User: The target is bacterial holo-[acyl-carrier-protein] synthase, and the binder is an antibody Fv.

Target sequence: MSKIIGVGTDIVEVGRVLKSCEKHSFLNKYYTEAERELIKRRKSCAATNFAGKEAVAKAFGTGFLNCMPEDIEILRDEKGKPYVNLSEKAEKIVKEKGITKIHISLSDTDKLAMAYAVAEGD

Starting design: VH: EVQLVQSGAEVKKPGSSVKVSCKASGGALSKYTISWVRQAPGQGLEWMGVIITSLGYLNYAQKFQGRVTITADESTSTAYMELSSLRSEDTAVYYCAREDVGDPEKVYWGQGTLVTVSS VL: NFMLTQPHSVSESPGKTVTISCTRSSGSISLYYVQWYQQRPGSAPTTVIYEDSKRPSGVPDRFSGSIDSSSNSASLTISGLKTEDEADYYCQSSGTGNQYGVFGGGTKLTVL

This is the structural model for those sequences.
């Protein structure tokens, strides 16, 4: 029987994230190459992924300051469903916490983006 | 400086296929987005498809789905667009365009390849 | 599927200002980036605006781009028109599915 190790949620203003992304240093540091290609196709993904990374870090239960935002990569499958890829560094952290699966849901409007994350363990 | 050099003009018969090449002279294709765009005589630009080599991502315009194949050979820094079942309406100048990932203001266009489909 | 609609042609005198519209038929234009390309006869297109409003190096600041969410449209504005600005102009944006690089129909700008 699996158990919930943690949950996290975050809400951000789309306009604030897009303004930060006008600085290429922020965009290149906060997002992976694959995420930047996703944002190129749909710029609102910058905001939902931003919220997603924060929500996942909260679900870890320690904040994400020991990992960089690019350590939590959020992509879409062929049907558009969001999923989480972790870097080697982030994988070690989640294994130490007994986390075996991370679920994520994203939603946005023209003004707000939100994310909800559930960390599941055995 | 990056240059995109496309293969030469071609004359094709209806029902045949054409494969246009686009070679980059200043870097590898491994971190670039390559789009193919065509322009029939006196007409506007028409997007055909894209390949993002670092991600293995392909996307084709609905109109060309099933007739177009876009590939890339990273060892030769060359992208290809093949269009099959040619018709006279496919007569156009075919362009490749490259975007540098991480520097979006640098979009490079090839010189264009005229493909003429005539009986 | 969506379309981008541009006026067929526009004209204006040297020194004046022209605006070329680009209206998206479905989906919100504000969720996707808009690019603008300039094309002179016999030449490949060149970028004059990317990411809605940004100019590549070498493009004069008299070229500007904007988004109007209420009309679901983008605009290219060229102030201080010069005869060298006479060209075709295309907007381009993205959508879901098979719609990565959709172009507008193009606008012929004549500088009289």
């Amino acid at each position: 029987m699996s158990k919930i190790i943690g949950v996290g949620t975050d809400i951000v203003e789309v306009g604030r994230v897009l303004k930060s992304c006008e600085k290429h240093s922020f965009l290149n540091k906060y997002y992976t190459e694959a995420e930047r290609e996703l944002i190129k196709r749909r710029k609102s993904c910058a905001a939902t992924n931003f919220a997603g990374k924060e929500a996942v870090a909260k679900a870890f239960g320690t904040g994400f300051l020991n990992c960089m935002p690019e350590d939590i990569e959020i992509l879409r499958d062929e049907k558009g469903k969001p999923y989480v890829n972790l870097s080697e560094k982030a994988e070690k952290i989640v294994k130490e916490k007994g986390i075996t699966k991370i679920h994520i849901s994203l939603s946005d409007t023209d003004k707000l983006a939100m994310a909800y994350a559930v960390a599941e363990g055995d | 400086e990056v240059q995109l050099v496309q293969s030469g003009a071609e004359v094709k018969k209806p029902g045949s296929s054409v494969k246009v090449s686009c070679k980059a002279s200043g870097g590898a294709l491994s971190k670039y987005t390559i789009s193919w765009v065509r322009q029939a005589p006196g007409q506007g630009l028409e997007w055909m498809g894209v390949i993002i080599t670092s991600l293995g991502y392909l996307n084709y315009a609905q109109k060309f789905q099933g007739r177009v194949t876009i590939t890339a050979d990273e060892s030769t820094s060359t992208a290809y667009m093949e269009l099959s079942s040619l018709r006279s309406e496919d007569t156009a100048v075919y362009y490749c365009a490259r975007e540098d990932v991480g520097d979006p203001e640098k979009v490079y266009w090839g010189q264009g390849t005229l493909v003429t489909v005539s009986s | 599927n969506f379309m981008l609609t541009q006026p067929h042609s526009v004209s204006e005198s040297p020194g004046k200002t022209v605006t070329i519209s680009c209206t998206r038929s479905s989906g919100s234009i504000s969720l996707y980036y808009v690019q603008w390309y300039q094309q002179r006869p016999g030449s490949a297109p060149t970028t004059v605006i990317y990411e809605d409003s940004k100019r590549p190096s070498g493009v004069p600041d008299r070229f500007s781009g904007s988004i109007d969410s209420s009309s679901n449209s983008a605009s290219l504005t060229i102030s201080g028109l010069k005869t060298e600005d006479e060209a075709d102009y295309y907007c381009q944006s993205s959508g879901t599915g098979n719609q990565y690089g959709v172009f507008g129909g193009g606008t012929k700008l004549t500088v009289l």

Where is the site?

Reply: It centers on a mostly helical stretch of the target, E33 to S44, which mixes acidic and basic side chains. Numbering runs sequentially along each chain, without an antibody scheme. All structures and binding effects here are computed predictions, not experimental findings.

User: In the first round, heavy-chain I52 rests against target E37. Is I52E a gain or a loss for binding?

Reply: A predicted loss. No reliable pose emerges, but an acid beside E37 would plausibly be repelled.

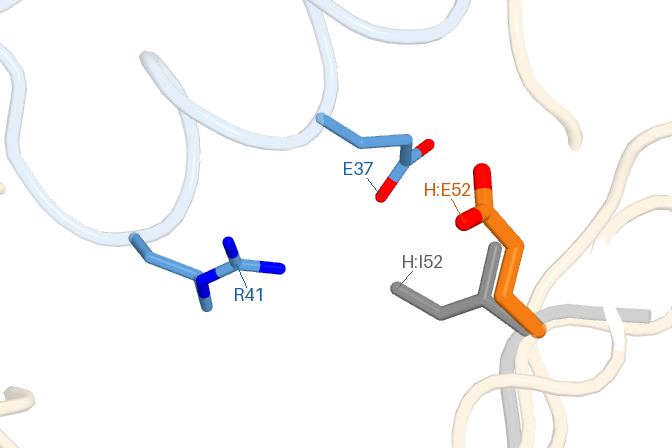
Heavy-chain I52E is overlaid on the earlier design's pose, with the old side chain gray, the new one orange, and target E37 and R41 blue. The close-ups each come from a single predicted structure, whose polar contacts are dashed; a bond that most other predictions lack is treated as absent in the text.

User: Light-chain S30 has a backbone hydrogen bond to target K43. What does S30R do to affinity?

Reply: It is predicted to reduce it. The new contacts are uncertain; arginine may be too bulky or too positive beside K43.

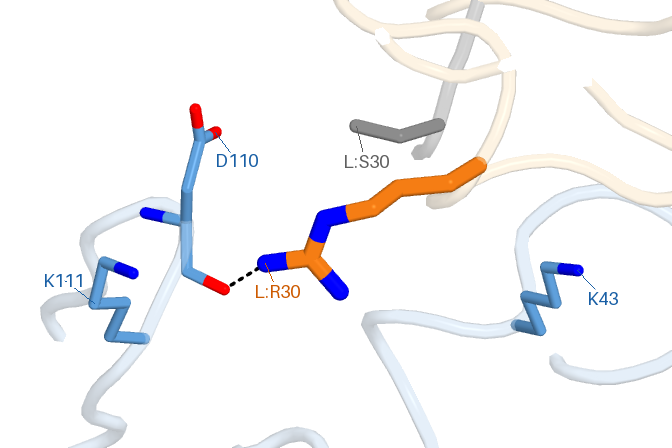
Light-chain S30R is shown with target K43, D110 and K111.

User: Light-chain Y100 lies against target R41. How does Y100W stack up against the start?

Reply: Behind it in predicted binding. The variant cannot be placed confidently, though the larger ring may fit poorly against R41.

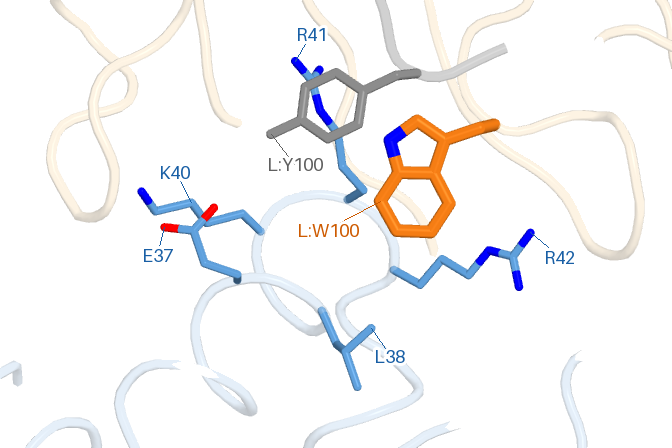
Light-chain Y100W is shown with target E37, K40, R41 and R42.

User: Heavy-chain S54 hydrogen-bonds to target E33. Which direction does binding move with S54D?

Reply: Downward, as modelled. There is no dependable structure, but replacing a hydroxyl with a negative charge probably repels E33.

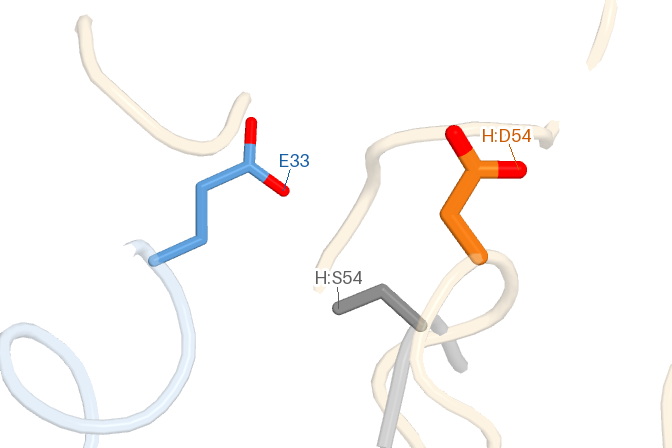
Heavy-chain S54D is shown with target E33.

User: Light-chain D52 forms a salt bridge with target K43. Does D52G reduce affinity?

Reply: Yes, predicted affinity falls, so the start remains the best design so far. The pose is unresolved, but glycine cannot supply that salt bridge, a likely cost.

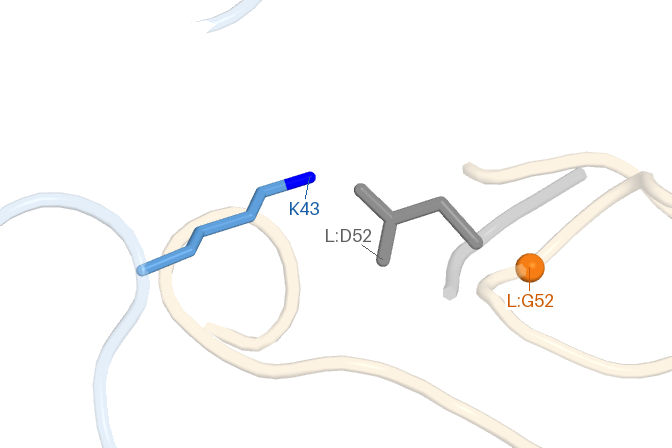
Light-chain D52G is shown with target K43.

User: Light-chain L31 hydrogen-bonds to target K43, backbone to backbone. Is L31A a gain or a loss?

Reply: A large predicted gain, and it is carried forward. A31 pairs with the backbones of both K43 and S44. Heavy-chain T33 and P104 now contact target K40, and the heavy-chain G102 backbone bonds to target E37. Heavy-chain S54 loses target E33, and light-chain Y32 loses target R41. The smaller side chain may let both chains settle more snugly.

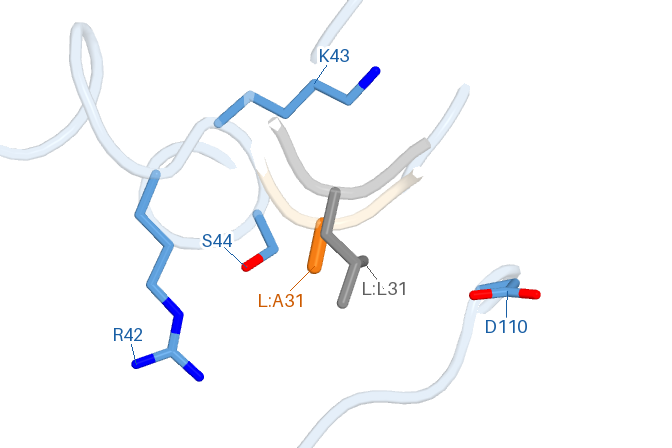
Light-chain L31A is shown with target R42, K43, S44 and D110.

User: Light-chain Y33 sits against target I39, K40 and K43. What does Y33Q do to affinity?

Reply: It sharply reduces computed affinity, leaving no trustworthy pose. Glutamine probably cannot replace the broad surface that the ring offers to isoleucine and the lysines' carbon chains.

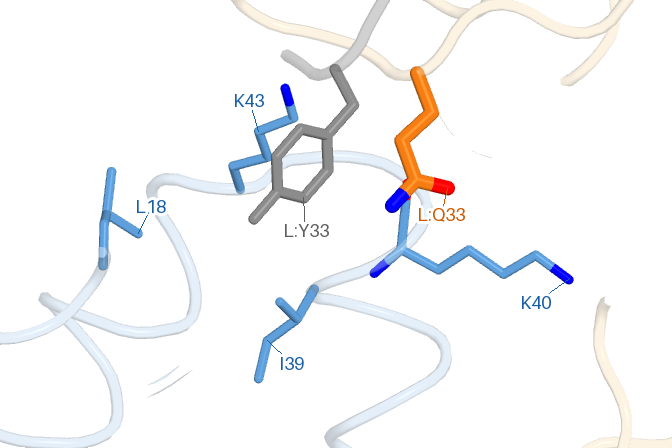
Light-chain Y33Q is shown with target I39, K40 and K43.

User: Light-chain S28 only grazes target D110. How does S28R compare with the best design so far?

Reply: Far ahead in predicted binding, so the replacement is kept. R28 forms salt bridges with target D108 and D110 and leans on T109. Its length and charge seem to suit this acidic patch, outweighing the lost contacts of heavy-chain T33 with target K40 and light-chain Y33 with target I39.

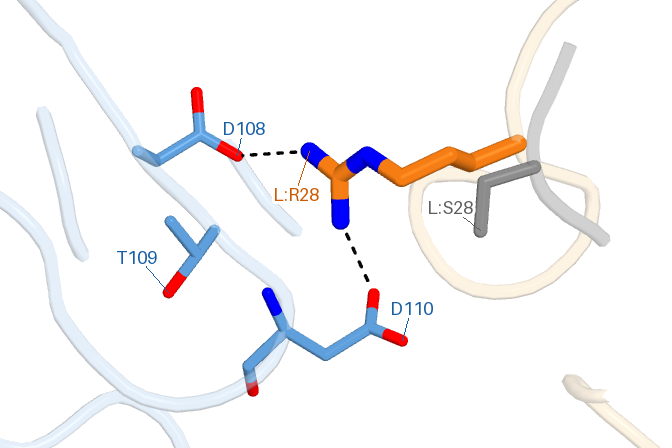
Light-chain S28R is shown with target D108, T109 and D110.

User: Light-chain Y100 now hydrogen-bonds to target E37 besides touching R41. Which way does binding move with Y100R?

Reply: Downward, by prediction. Arginine still touches R41 but brings like charges together, and heavy-chain V101, G102 and P104 lose contacts. With tryptophan also behind, tyrosine's particular size and hydroxyl appear to matter.

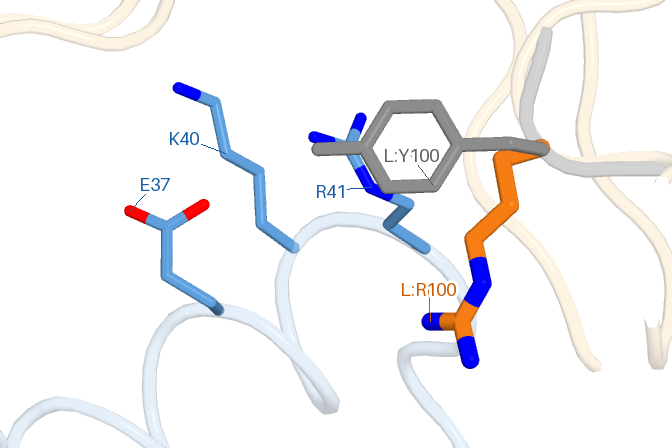
Light-chain Y100R is shown with target E37, K40 and R41.

User: Light-chain A31 pairs with the backbone of target K43 and S44. Does A31Y reduce affinity?

Reply: Yes, modelled affinity drops steeply. Tyrosine keeps those bonds and adds packing against target S44 and T109, but heavy-chain D100, V101 and G102 lose contacts. As with leucine, bulk here may keep the heavy chain from seating well.

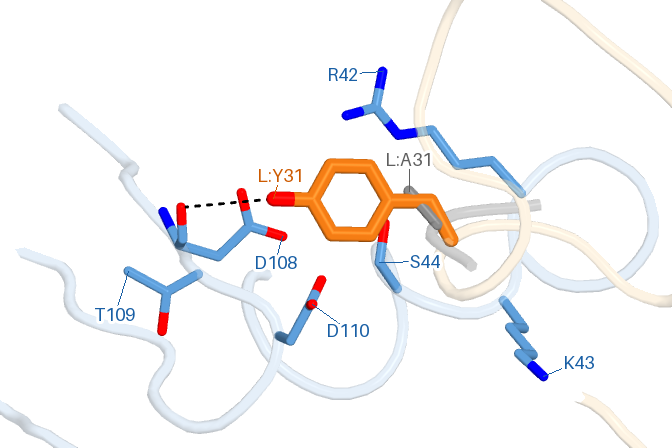
Light-chain A31Y is shown with target K43, S44 and T109.

User: Light-chain D52 still has its salt bridge to target K43. Is D52E a gain or a loss?

Reply: A large predicted loss. The bridge survives, and the contacts do not explain the drop. Taken with glycine, this suggests that both charge and length matter.

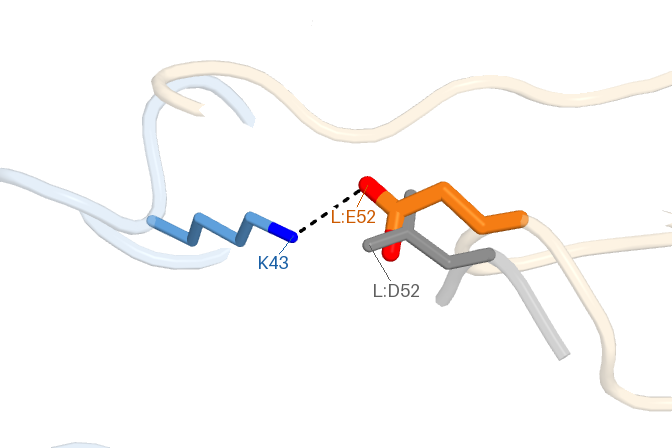
Light-chain D52E is shown with target K43.

User: Light-chain S30 now hydrogen-bonds to target D110, alongside its backbone bond to K43. What does S30G do to affinity?

Reply: It leaves predicted affinity about the same, and serine stays. Glycine hardly reaches either residue, so those bonds seem dispensable; the earlier arginine penalty probably came from what arginine added.

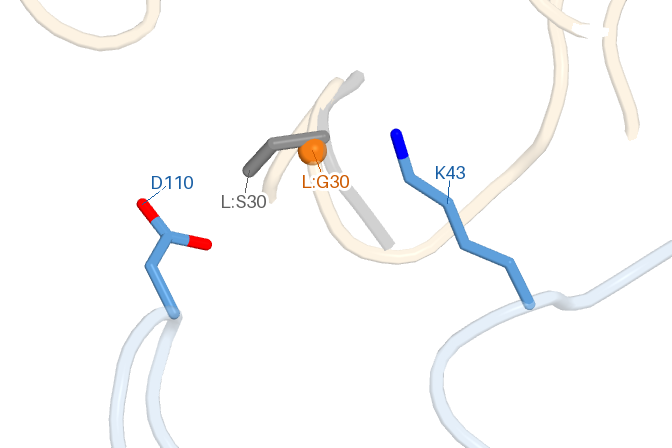
Light-chain S30G is shown with target K43 and D110.

User: Heavy-chain G102 makes a backbone hydrogen bond to target E37. How does G102T stack up against the best design so far?

Reply: Ahead in computed binding, and it is carried forward. Threonine trades that bond for packing against target R36, while heavy-chain V101 gains a backbone bond to target K40. The added surface, or a less flexible loop, may account for the gain.

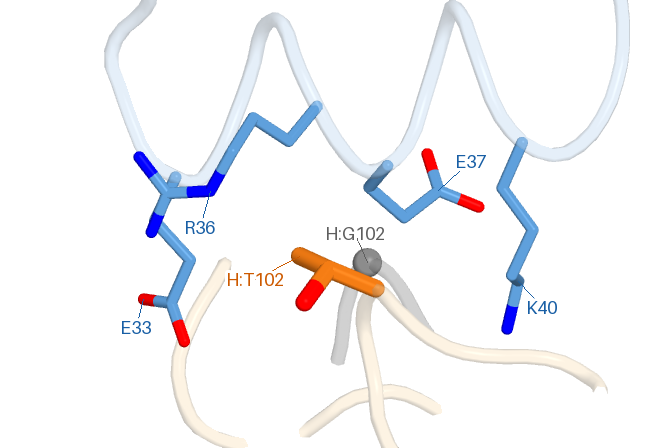
Heavy-chain G102T is shown with target E33, R36, E37 and K40.

User: Besides that bond to target K40, heavy-chain V101 nestles against target E33 and E37. Which direction does binding move with V101E?

Reply: Downward, as predicted. The new acid sits near E33, and heavy-chain D100, T102 and P104 lose contacts. Repulsion probably unsettles the loop.

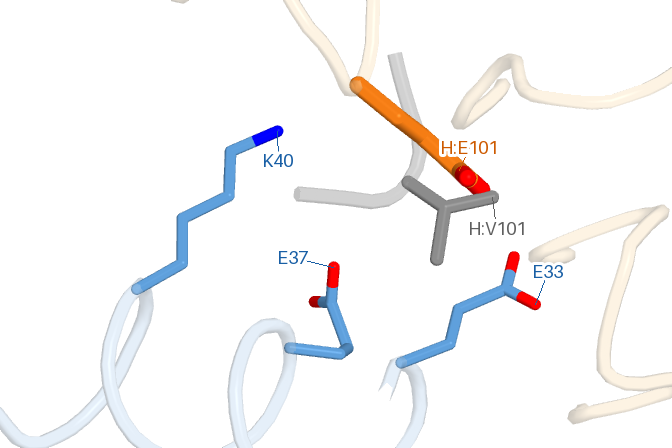
Heavy-chain V101E is shown with target E33, E37 and K40.

User: Heavy-chain L55 covers target E33, A34 and E37. Does L55I reduce affinity?

Reply: Yes, it is expected to. Isoleucine touches the same residues, but heavy-chain V101 loses its packing and backbone bond. Branching closer to the backbone may disturb the neighboring loop's fit.

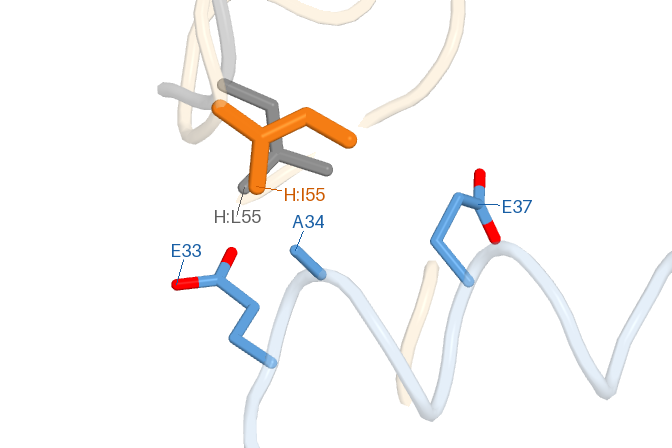
Heavy-chain L55I is shown with target E33, A34 and E37.

User: Heavy-chain V101 contacts target E33, E37 and K40 in the best design so far. Is V101L a gain or a loss?

Reply: A modelled loss. Leucine only brushes those residues, and heavy-chain P104 comes away from K40. Hydrophobic character alone seems insufficient without valine's compact shape.

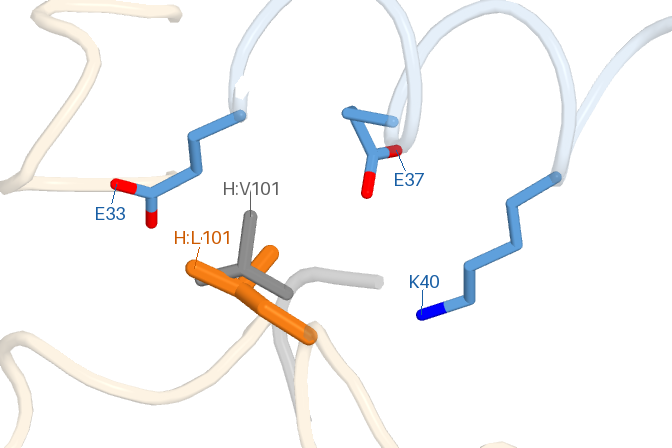
Heavy-chain V101L is shown with target E33, E37 and K40.

User: Starting from those same valine contacts, what does heavy-chain V101Y do to affinity?

Reply: It reduces predicted affinity. Tyrosine hydrogen-bonds to target E33 and lies against E33, E37 and K40, but the backbone bonds to K40 from this position and heavy-chain D100 disappear. All three larger replacements lose valine's backbone bond, which suggests limited room.

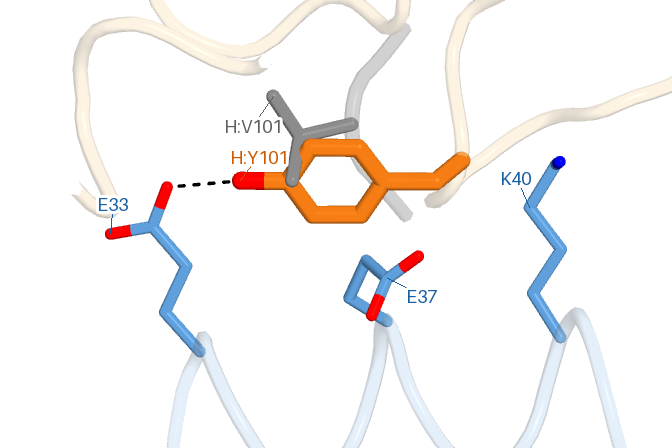
Heavy-chain V101Y is shown with target E33, E37 and K40.

User: Which design is best overall?

Reply: The one combining light-chain S28R+L31A with heavy-chain G102T, which is far ahead of the start in predicted binding and has a confidently modelled interface.

Final design: VH: EVQLVQSGAEVKKPGSSVKVSCKASGGALSKYTISWVRQAPGQGLEWMGVIITSLGYLNYAQKFQGRVTITADESTSTAYMELSSLRSEDTAVYYCAREDVTDPEKVYWGQGTLVTVSS VL: NFMLTQPHSVSESPGKTVTISCTRSSGRISAYYVQWYQQRPGSAPTTVIYEDSKRPSGVPDRFSGSIDSSSNSASLTISGLKTEDEADYYCQSSGTGNQYGVFGGGTKLTVL

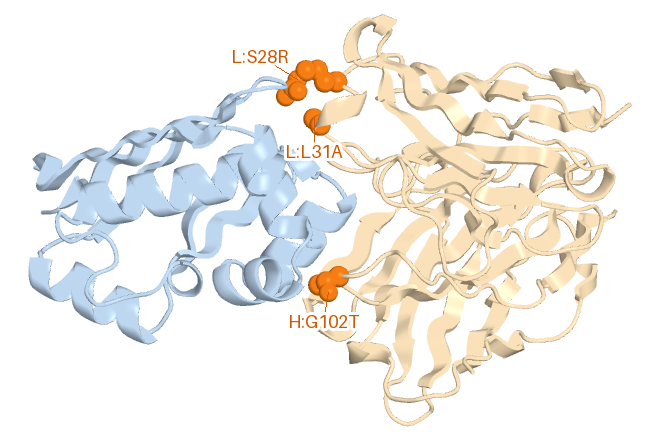
The final complex is shown with the target pale blue, the binder pale orange, and side chains that differ from the start as orange spheres.

User: What does this target want from a binder?

Reply: On the light chain, the predictions favor arginine at 28 to reach target D108 and D110, and a small residue at 31, where the backbone pairs with target K43 and S44. They also favor aspartate at 52 for target K43, tyrosine at 33 against target K40 and K43, and tyrosine at 100 against target E37 and R41. Position 30 accepts serine or glycine.

On the heavy chain, they favor I52, L55 and V101 against the target helix around E33 and E37, and threonine at 102 against target R36. Target K40 is held by heavy-chain E99, P104 and the backbones of D100 and V101.

They disfavor acids facing target E33 or E37, arginine beside target R41 or K43, and bulk at light-chain 31 or heavy-chain 101. Even conservative replacements, such as light-chain D52E and heavy-chain L55I, can keep their own contacts yet lower predicted binding.